Substitutions in a minibinder designed against ribosome-binding factor A

The target was ribosome-binding factor A from Clostridia: MRKNSIKNTRINGEVQKALAEIIRGGIKDPRISPLTSVVAVEVSPDLKTCKAWISVLGEEGMQKDTLEGLKSATGYIKNQLAKEVNLRNTPEITFIMDQSIAYGVNMSRLINEVNGGGE

The starting binder was a three-helix design of 65 residues: QSLEKIFVKELEKAFKKGDFKKFLELFAKFASFEIEKAEDKDRATKTLLIVFEDKYEYFKKKYNQ

The predicted pose of the binder on its target:
């Protein structure tokens, strides 16, 4: 069984579903955009840390505010995660902005940049 | 003026109101624009599908519509 890769994939999936549900359930922080989604999760093999990539549809300011709100809510999110997923340890969660799509004011800027490459 | 900026505002409005039909219509257009402009169209498509599924689950659970 190579490297617990199959086990890590299943744990990542379970944690991703739980985080998505916790965020969908509403965190009382107005900085967190309702158009926020968890798009990927990577739980460390020792279950002590978890990287969570999030997608926020909106401007850079909205994305920044959402990230700050999620960081502020990490304790609440960790407590809820402990209830949803039966792991020996509840990992410390680091939220990372997914960059595969960009939107809002950034879309207008990106359109201009693609058009001319500086012209 | 940006159509994508308008779409994001209308997406949020439809989501908050629980208007799944309007949200779906706007999301499909938004996703088409994002995928067309993406440098990595496969990655953008996969991400947008995950985002849609996440919001669909929210509609199912909260508004049962």
């Amino acid at each position: 069984m190579r490297k617990n890769s199959i086990k890590n994939t299943r744990i990542n999936g379970e944690v991703q579903k739980a985080l998505a549900e916790i965020i969908r359930g509403g965190i009382k922080d107005p900085r967190i955009s309702p158009l926020t989604s968890v798009v990927a999760v990577e739980v460390s093999p020792d279950l002590k840390t978890c990287k969570a990539w999030i997608s926020v549809l909106g401007e850079e300011g909205m994305q920044k505010d959402t990230l700050e709100g999620l960081k502020s809510a990490t304790g609440y999110i960790k407590n809820q995660l402990a209830k949803e997923v039966n792991l020996r340890n509840t990992p410390e969660i680091t939220f990372i902005m997914d960059q595969s799509i960009a939107y809002g004011v950034n879309m207008s800027r990106l359109i201009n940049e693609v058009n001319g490459g500086g012209e | 003026q940006s159509l994508e900026k308008i779409f994001v505002k209308e997406l949020e409005k439809a989501f908050k109101k629980g208007d799944f039909k309007k949200f779906l219509e706007l999301f499909a257009k938004f996703a088409s624009f994002e995928i067309e402009k993406a440098e990595d169209k496969d990655r953008a498509t996969k991400t947008l599908l995950i985002v849609f599924e996440d919001k669909y689950e929210y509609f199912k659970k909260k508004y049962n519509q």

The site comprised target residues Pro34 to Val39, the helical Arg24, and the loops around Leu57 and Ile101. Binder helix 1 lay against target Pro34, Leu35, Leu57 and Gly58, helix 2 met Leu57, and helix 3 ran from Asp98 across the Ser37 strand to Arg24.

Nothing was assayed; all structures and effects on binding were model predictions. Each mutant was made from, and compared with, the best design up to that point, called the reference. All substitutions were in the binder.

Mutant Glu39Lys behaved in the model as a compromised binder. Neither side chain at this loop position held a lasting contact with the target, yet the binder shifted, bringing its Phe7 against target Met107 and Leu110 and its Glu4 near target Glu59. Repulsion between the glutamates may have contributed, but the contacts did not explain the shift.

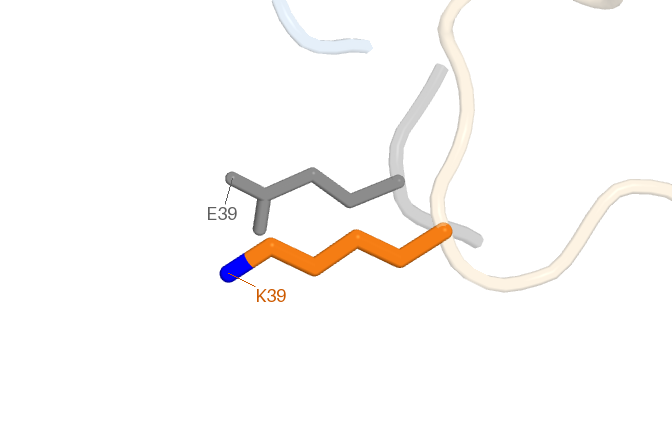
Glu39Lys, with the old binder overlaid on the new pose, the old side chain in gray and the new in orange; target residues, blue in close-ups, are too distant to appear here. The close-ups each come from a single predicted structure, whose polar contacts are dashed; the text counts only contacts that most of the models share.

Once Lys5Arg and Phe30Tyr were made, the binder was predicted to grip the target about as tightly as the reference did. In helix 1, Arg5 formed a salt bridge with target Glu59, which lysine had only grazed. In helix 2, tyrosine preserved the aromatic contact with target Leu57. The pair brought no net gain and was not kept.

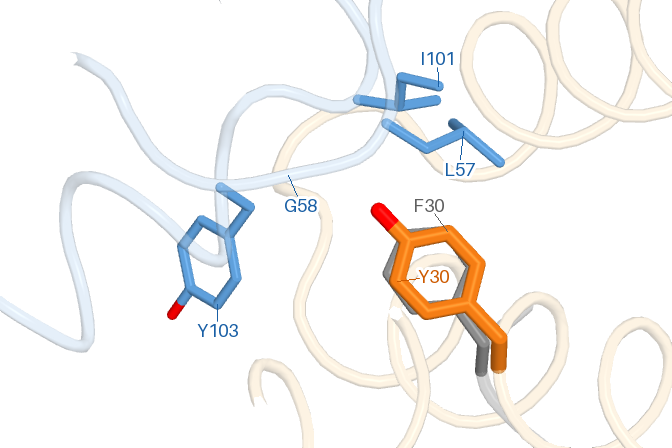
Phe30Tyr with target Leu57, Gly58, Ile101 and Tyr103.

When Tyr56Lys was examined, predicted binding was essentially unaffected. Neither residue at this helix 3 position engaged the target, which probably explained the tolerance. Binder Lys61 moved near the similarly charged target Arg24 at no evident cost, and the reference was retained.

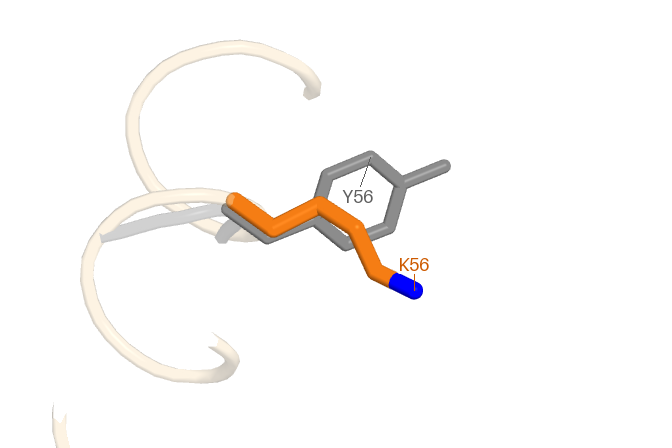
Tyr56Lys, with no target residue near enough to be drawn.

Carrying Lys37Leu and Val51Thr, the modelled complex appeared less stable than the reference. Leu37 in helix 2 gained a contact with target Gly104, while position 51 in helix 3 moved from target Ser37 to Leu57. The shifted binder also set Phe7 and Phe30 against target Med107. A hydroxyl may be poorly suited to the surface of Leu57, but the two effects could not be separated.

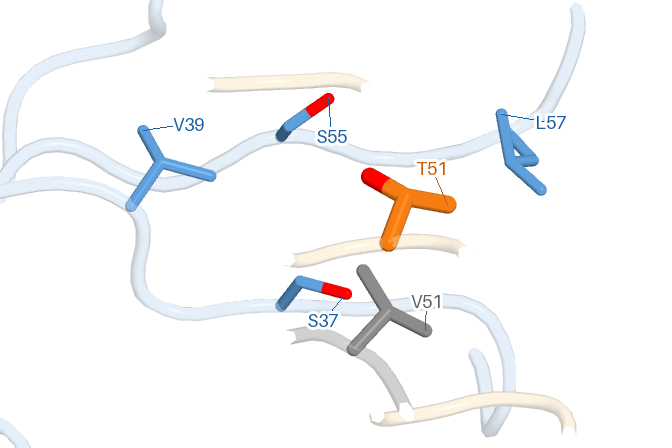
Val51Thr with target Ser37, Val39, Ser55 and Leu57.

Mutant Ile50Asn behaved as a poorer binder in the prediction. This helix 3 position still rested on target Val39, but a polar amide is probably a worse partner for valine than isoleucine is. The salt bridge from binder Arg43 to target Asp98 also disappeared.

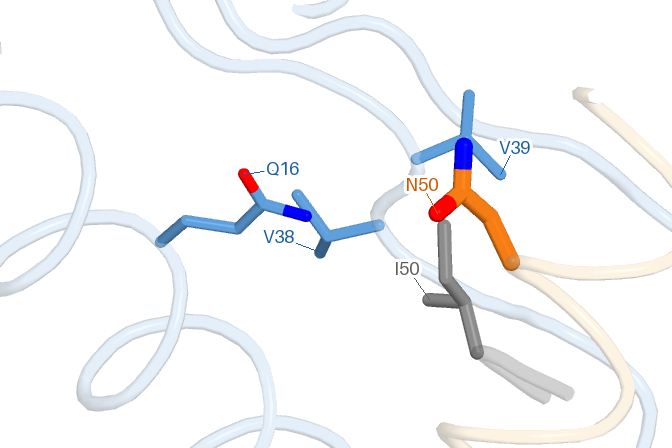
Ile50Asn with target Gln16, Val38 and Val39.

With Arg43Gln in place, the binder was expected to hold the target about as tightly as the reference did. Glutamine, early in helix 3, stayed against target Ser100 but gave up the salt bridge to Asp98, and binder Tyr58 lost contact with target Arg24. That bridge therefore seemed dispensable, and an unlikely cause of the Ile50Asn result. The substitution was not kept.

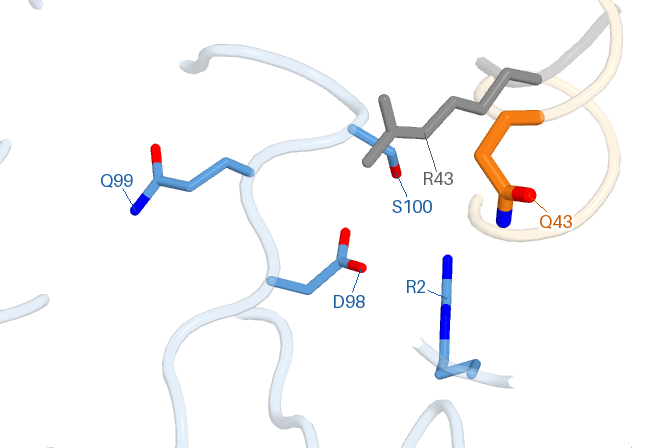
Arg43Gln with target Arg2, Asp98, Gln99 and Ser100.

Arg43Phe and Asp54Asn were examined together, and predicted binding was greatly diminished. The binder could not be placed reliably, so its new contacts were unknown. Both salt bridges from helix 3 had depended on the charges removed. Since Arg43 had tolerated glutamine, the bridge from binder Asp54 to target Arg24 was the likelier loss to matter, although the bulky phenylalanine could also have been responsible.

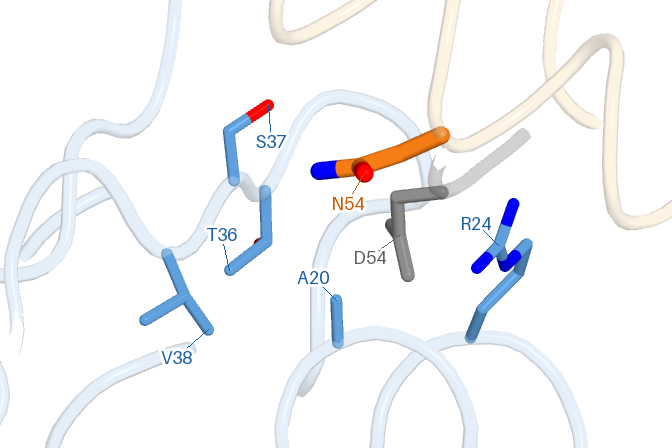
Asp54Asn with target Ala20, Arg24, Thr36, Ser37 and Val38.

Carrying Phe30Asp, the complex appeared far less stable in the model than the reference, and no dependable binding position emerged. Phe30 had covered target Leu57, as tyrosine also could. A short, charged side chain presumably could not replace a ring on this hydrophobic patch.

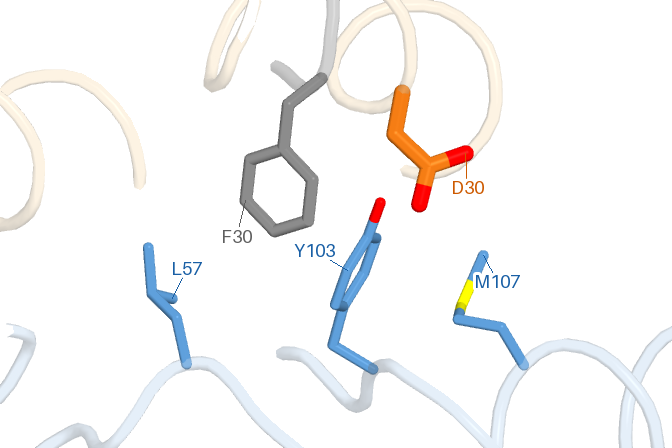
Phe30Asp overlaid on the earlier design's pose, with target Leu57, Tyr103 and Met107.

Mutant Lys5Met was predicted to behave as a weaker binder. A faint contact with target Glu59 gave way to an equally faint one with Leu35. The binder shifted, placing its Phe7 on target Met107, its Lys29 on target Leu110 and its Glu4 near target Glu59. Together with the tolerance of arginine, this suggested that a positive charge at position 5 helped align helix 1 with Glu59.

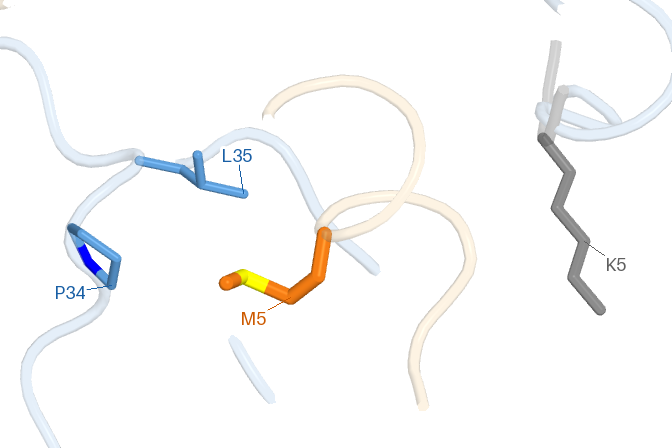
Lys5Met, with the old binder overlaid on the new pose, beside target Pro34 and Leu35.

Once Glu34Asp was made, the binder was predicted to grip far more loosely than the reference did. Glutamate in helix 2 had only brushed target Ile101, and aspartate brushed Ile101 and Ala102. The binder nevertheless moved: its Glu12 and Phe15 left target Pro34, while its Glu4 and Val8 met target Met62 and Leu35, respectively. With charge conserved, side-chain length or the lower helix propensity of aspartate may have mattered; the light local contacts did not explain so large an effect.

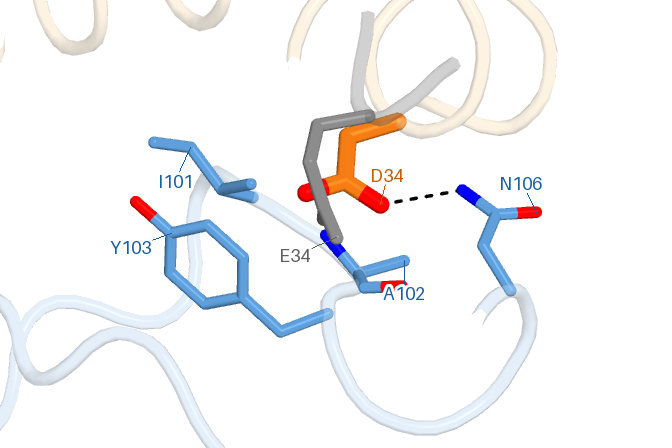
Glu34Asp, with the old binder overlaid on the new pose, beside target Ile101, Ala102, Tyr103 and Asn106.

When Glu4Leu and Phe30Arg were examined, computed binding was diminished. Leu4 in helix 1 made new contacts with target Glu59 and Tyr103, and binder Leu11 reached target Leu35, but Arg30 only skimmed target Leu57, Gly58 and Tyr103. Loss of the ring was a plausible cause, consistent with Phe30Asp, though it was not isolated here.

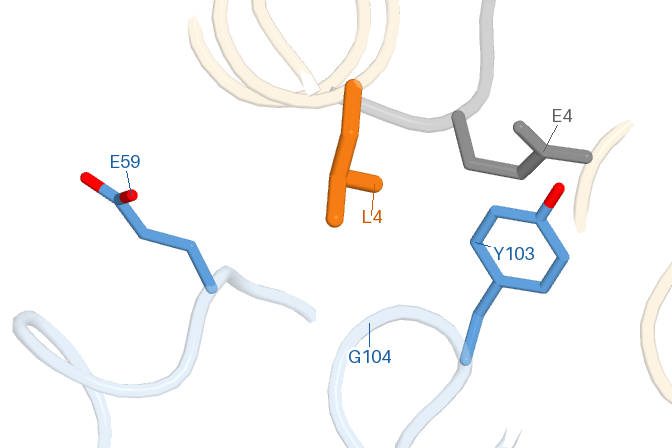
Glu4Leu, with the old binder overlaid on the new pose, beside target Glu59, Tyr103 and Gly104.

With Glu4Met and Asp54Tyr, the computed complex appeared much less stable than the reference, and its geometry was uncertain. Glu4 had made no lasting contact, whereas Asp54 had paired with target Arg24 and hydrogen bonded to target Ser37. A large neutral ring probably could not do both, although position 54 was again not changed alone.

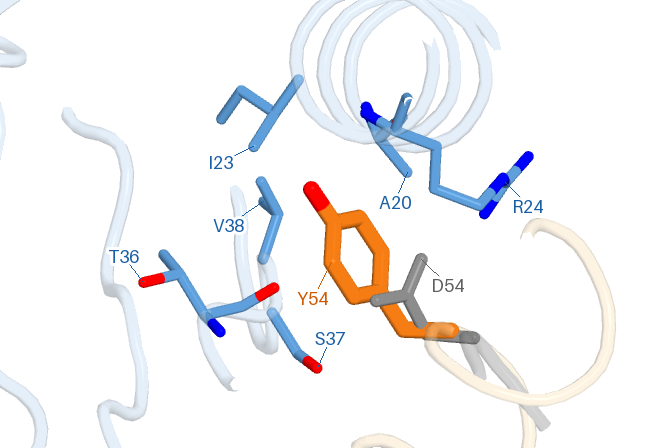
Asp54Tyr overlaid on the earlier design's pose, with target residues including Ile23, Arg24 and Ser37.

Mutant Ile50Trp behaved in the model as a compromised binder. Despite its size, tryptophan made only glancing contact with target Gln16 and Val39, where isoleucine had sat against Val39. Binder Glu4 also approached the negatively charged target Glu59. Hydrophobicity alone seemed insufficient at position 50.

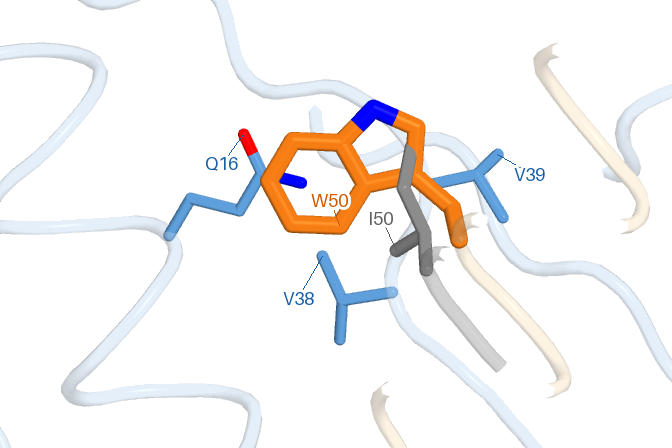
Ile50Trp with target Gln16, Val38 and Val39.

Once Leu24Lys and Lys61Glu were made, the binder was predicted to grip the target more tightly than the reference did. Binder position 24, in helix 2, stayed clear of the target. Near the end of helix 3, Glu61 formed a salt bridge with target Arg24, where lysine had made no lasting contact. The charge reversal was the likelier source of the gain, though it was not tested alone. This mutant became the reference.

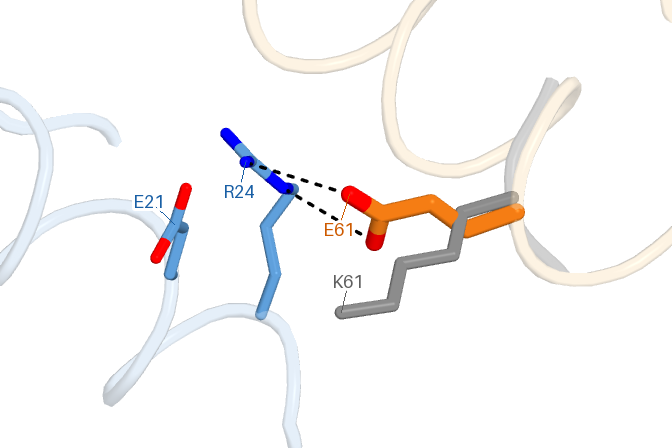
Lys61Glu with target Glu21 and Arg24.

Gln1Met was examined next and left predicted binding about the same. The binder's N-terminal residue had no persistent target contact in either form, and the substitution was not kept.

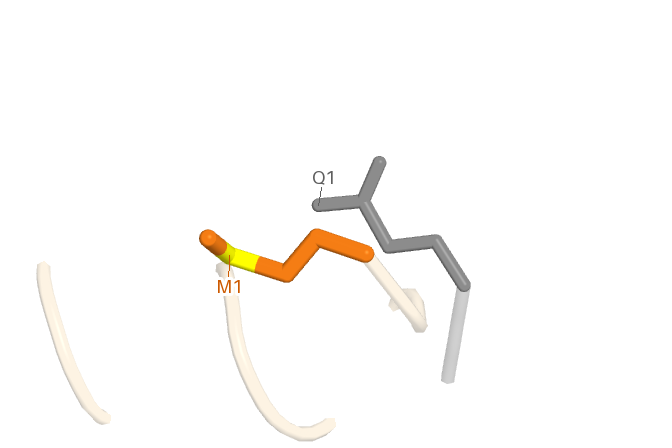
Gln1Met, with no target residue near enough to be drawn.

Carrying Glu4Gln and Val51Ala, the modelled complex appeared less stable than the reference. Glu4 had rested on target Tyr103 in this reference, but glutamine did not, and Ala51 scarcely reached target Ser37. Binder Phe15 left target Leu35, while binder Phe27 met target Leu57. As with threonine, losing the nonpolar bulk of valine may have hurt, but neither replacement was tested alone.

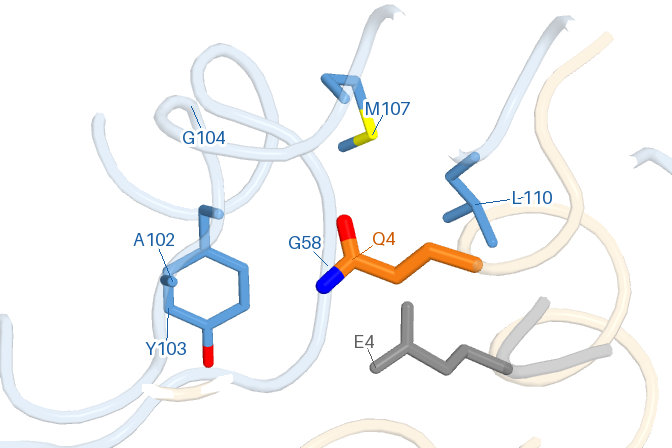
Glu4Gln with target residues including Gly58, Tyr103 and Met107.

The mutant with Val8Ala and Phe15Trp, both in helix 1, behaved as a severely compromised binder in the prediction. Val8 had fitted against target Leu57, Gly58 and Tyr103, whereas alanine only grazed Gly58. Trp15 kept the contacts with target Pro34 and Leu35, and binder Phe27 met target Leu57. The lost packing pointed to position 8, without excluding a cost from the larger ring.

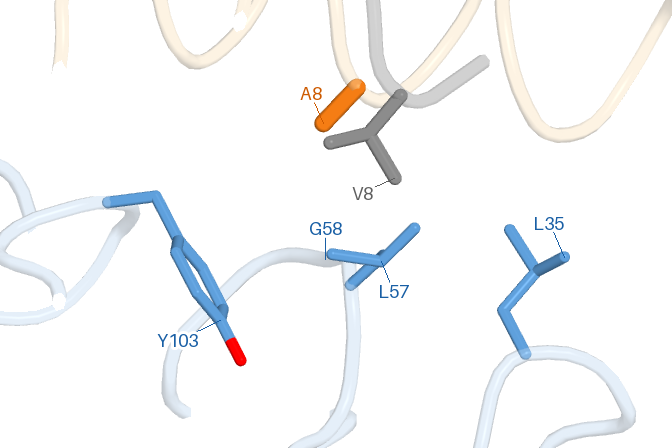
Val8Ala with target Leu35, Leu57, Gly58 and Tyr103.

With Phe15Leu in place, the binder was expected to hold the target more tightly than the reference did. Leu15 stayed on target Pro34 and released Leu35, which binder Leu11 took up. The smaller side chain may have let helix 1 settle better against this loop. This mutant became the reference.

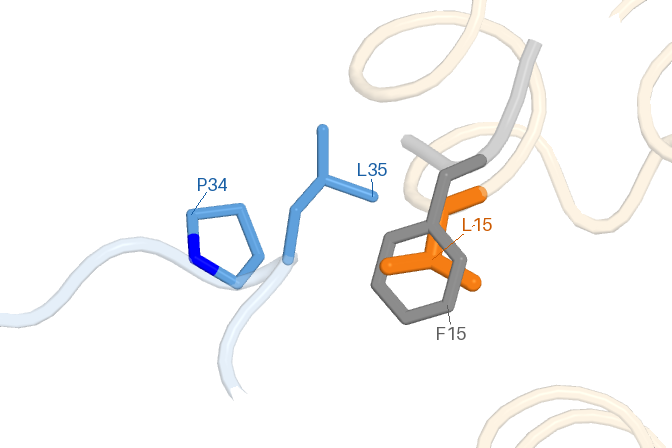
Phe15Leu with target Pro34 and Leu35.

Ile50Trp was examined on the new reference, and predicted binding was again diminished. This time tryptophan kept full contact with target Val39, so the contacts did not explain the loss. The repeated result suggested that the compact isoleucine fitted this strand better.

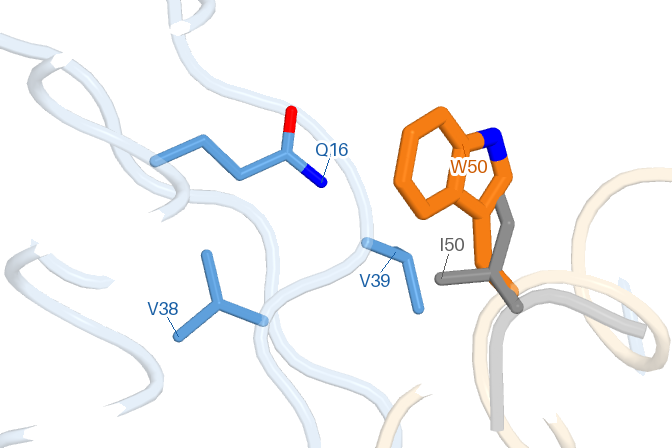
Ile50Trp beside target Gln16, Val38 and Val39.

The best design carried Phe15Leu, Leu24Lys and Lys61Glu: QSLEKIFVKELEKALKKGDFKKFKELFAKFASFEIEKAEDKDRATKTLLIVFEDKYEYFKEKYNQ

It was predicted to bind far better than the starting design, and its interface was modelled with confidence. Some unchanged binder residues also engaged more fully: Lys5 formed a salt bridge with target Glu59, and Glu34 and Lys37 hydrogen bonded to the backbone of target Tyr103 and Ala102, respectively.

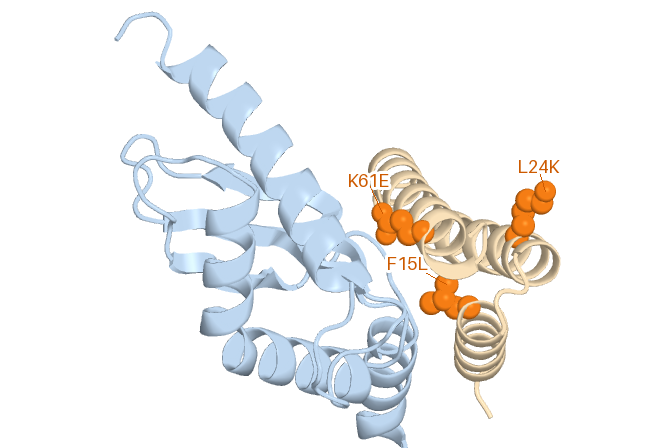
The whole final complex, with the target in pale blue, the binder in pale orange and the side chains that differ from the start as orange spheres.

Overall, the predictions favored a binder with well-fitted nonpolar contacts and acidic side chains facing target Arg24. The nonpolar set comprised binder Val8 and an aromatic ring at position 30 against target Leu57, leucines at 11 and 15 against target Leu35 and Pro34, Ile50 against target Val39, and Val51 against target Ser37 and Leu57. Binder Asp54 and Glu61 paired with target Arg24, while a positive charge at position 5 and glutamate at 34 were also preferred. Support for positions 8, 51, 54 and 61 came only from double mutants, and Leu11 was never varied. Positions 1 and 56 tolerated the changes tried, as did position 43 with glutamine.

The predictions disfavored charge at binder position 30, a polar or oversized residue at 50, aspartate at 34, methionine at 5 and lysine at 39, and probably also smaller residues at 8 and 51 or loss of the carboxylate at 54.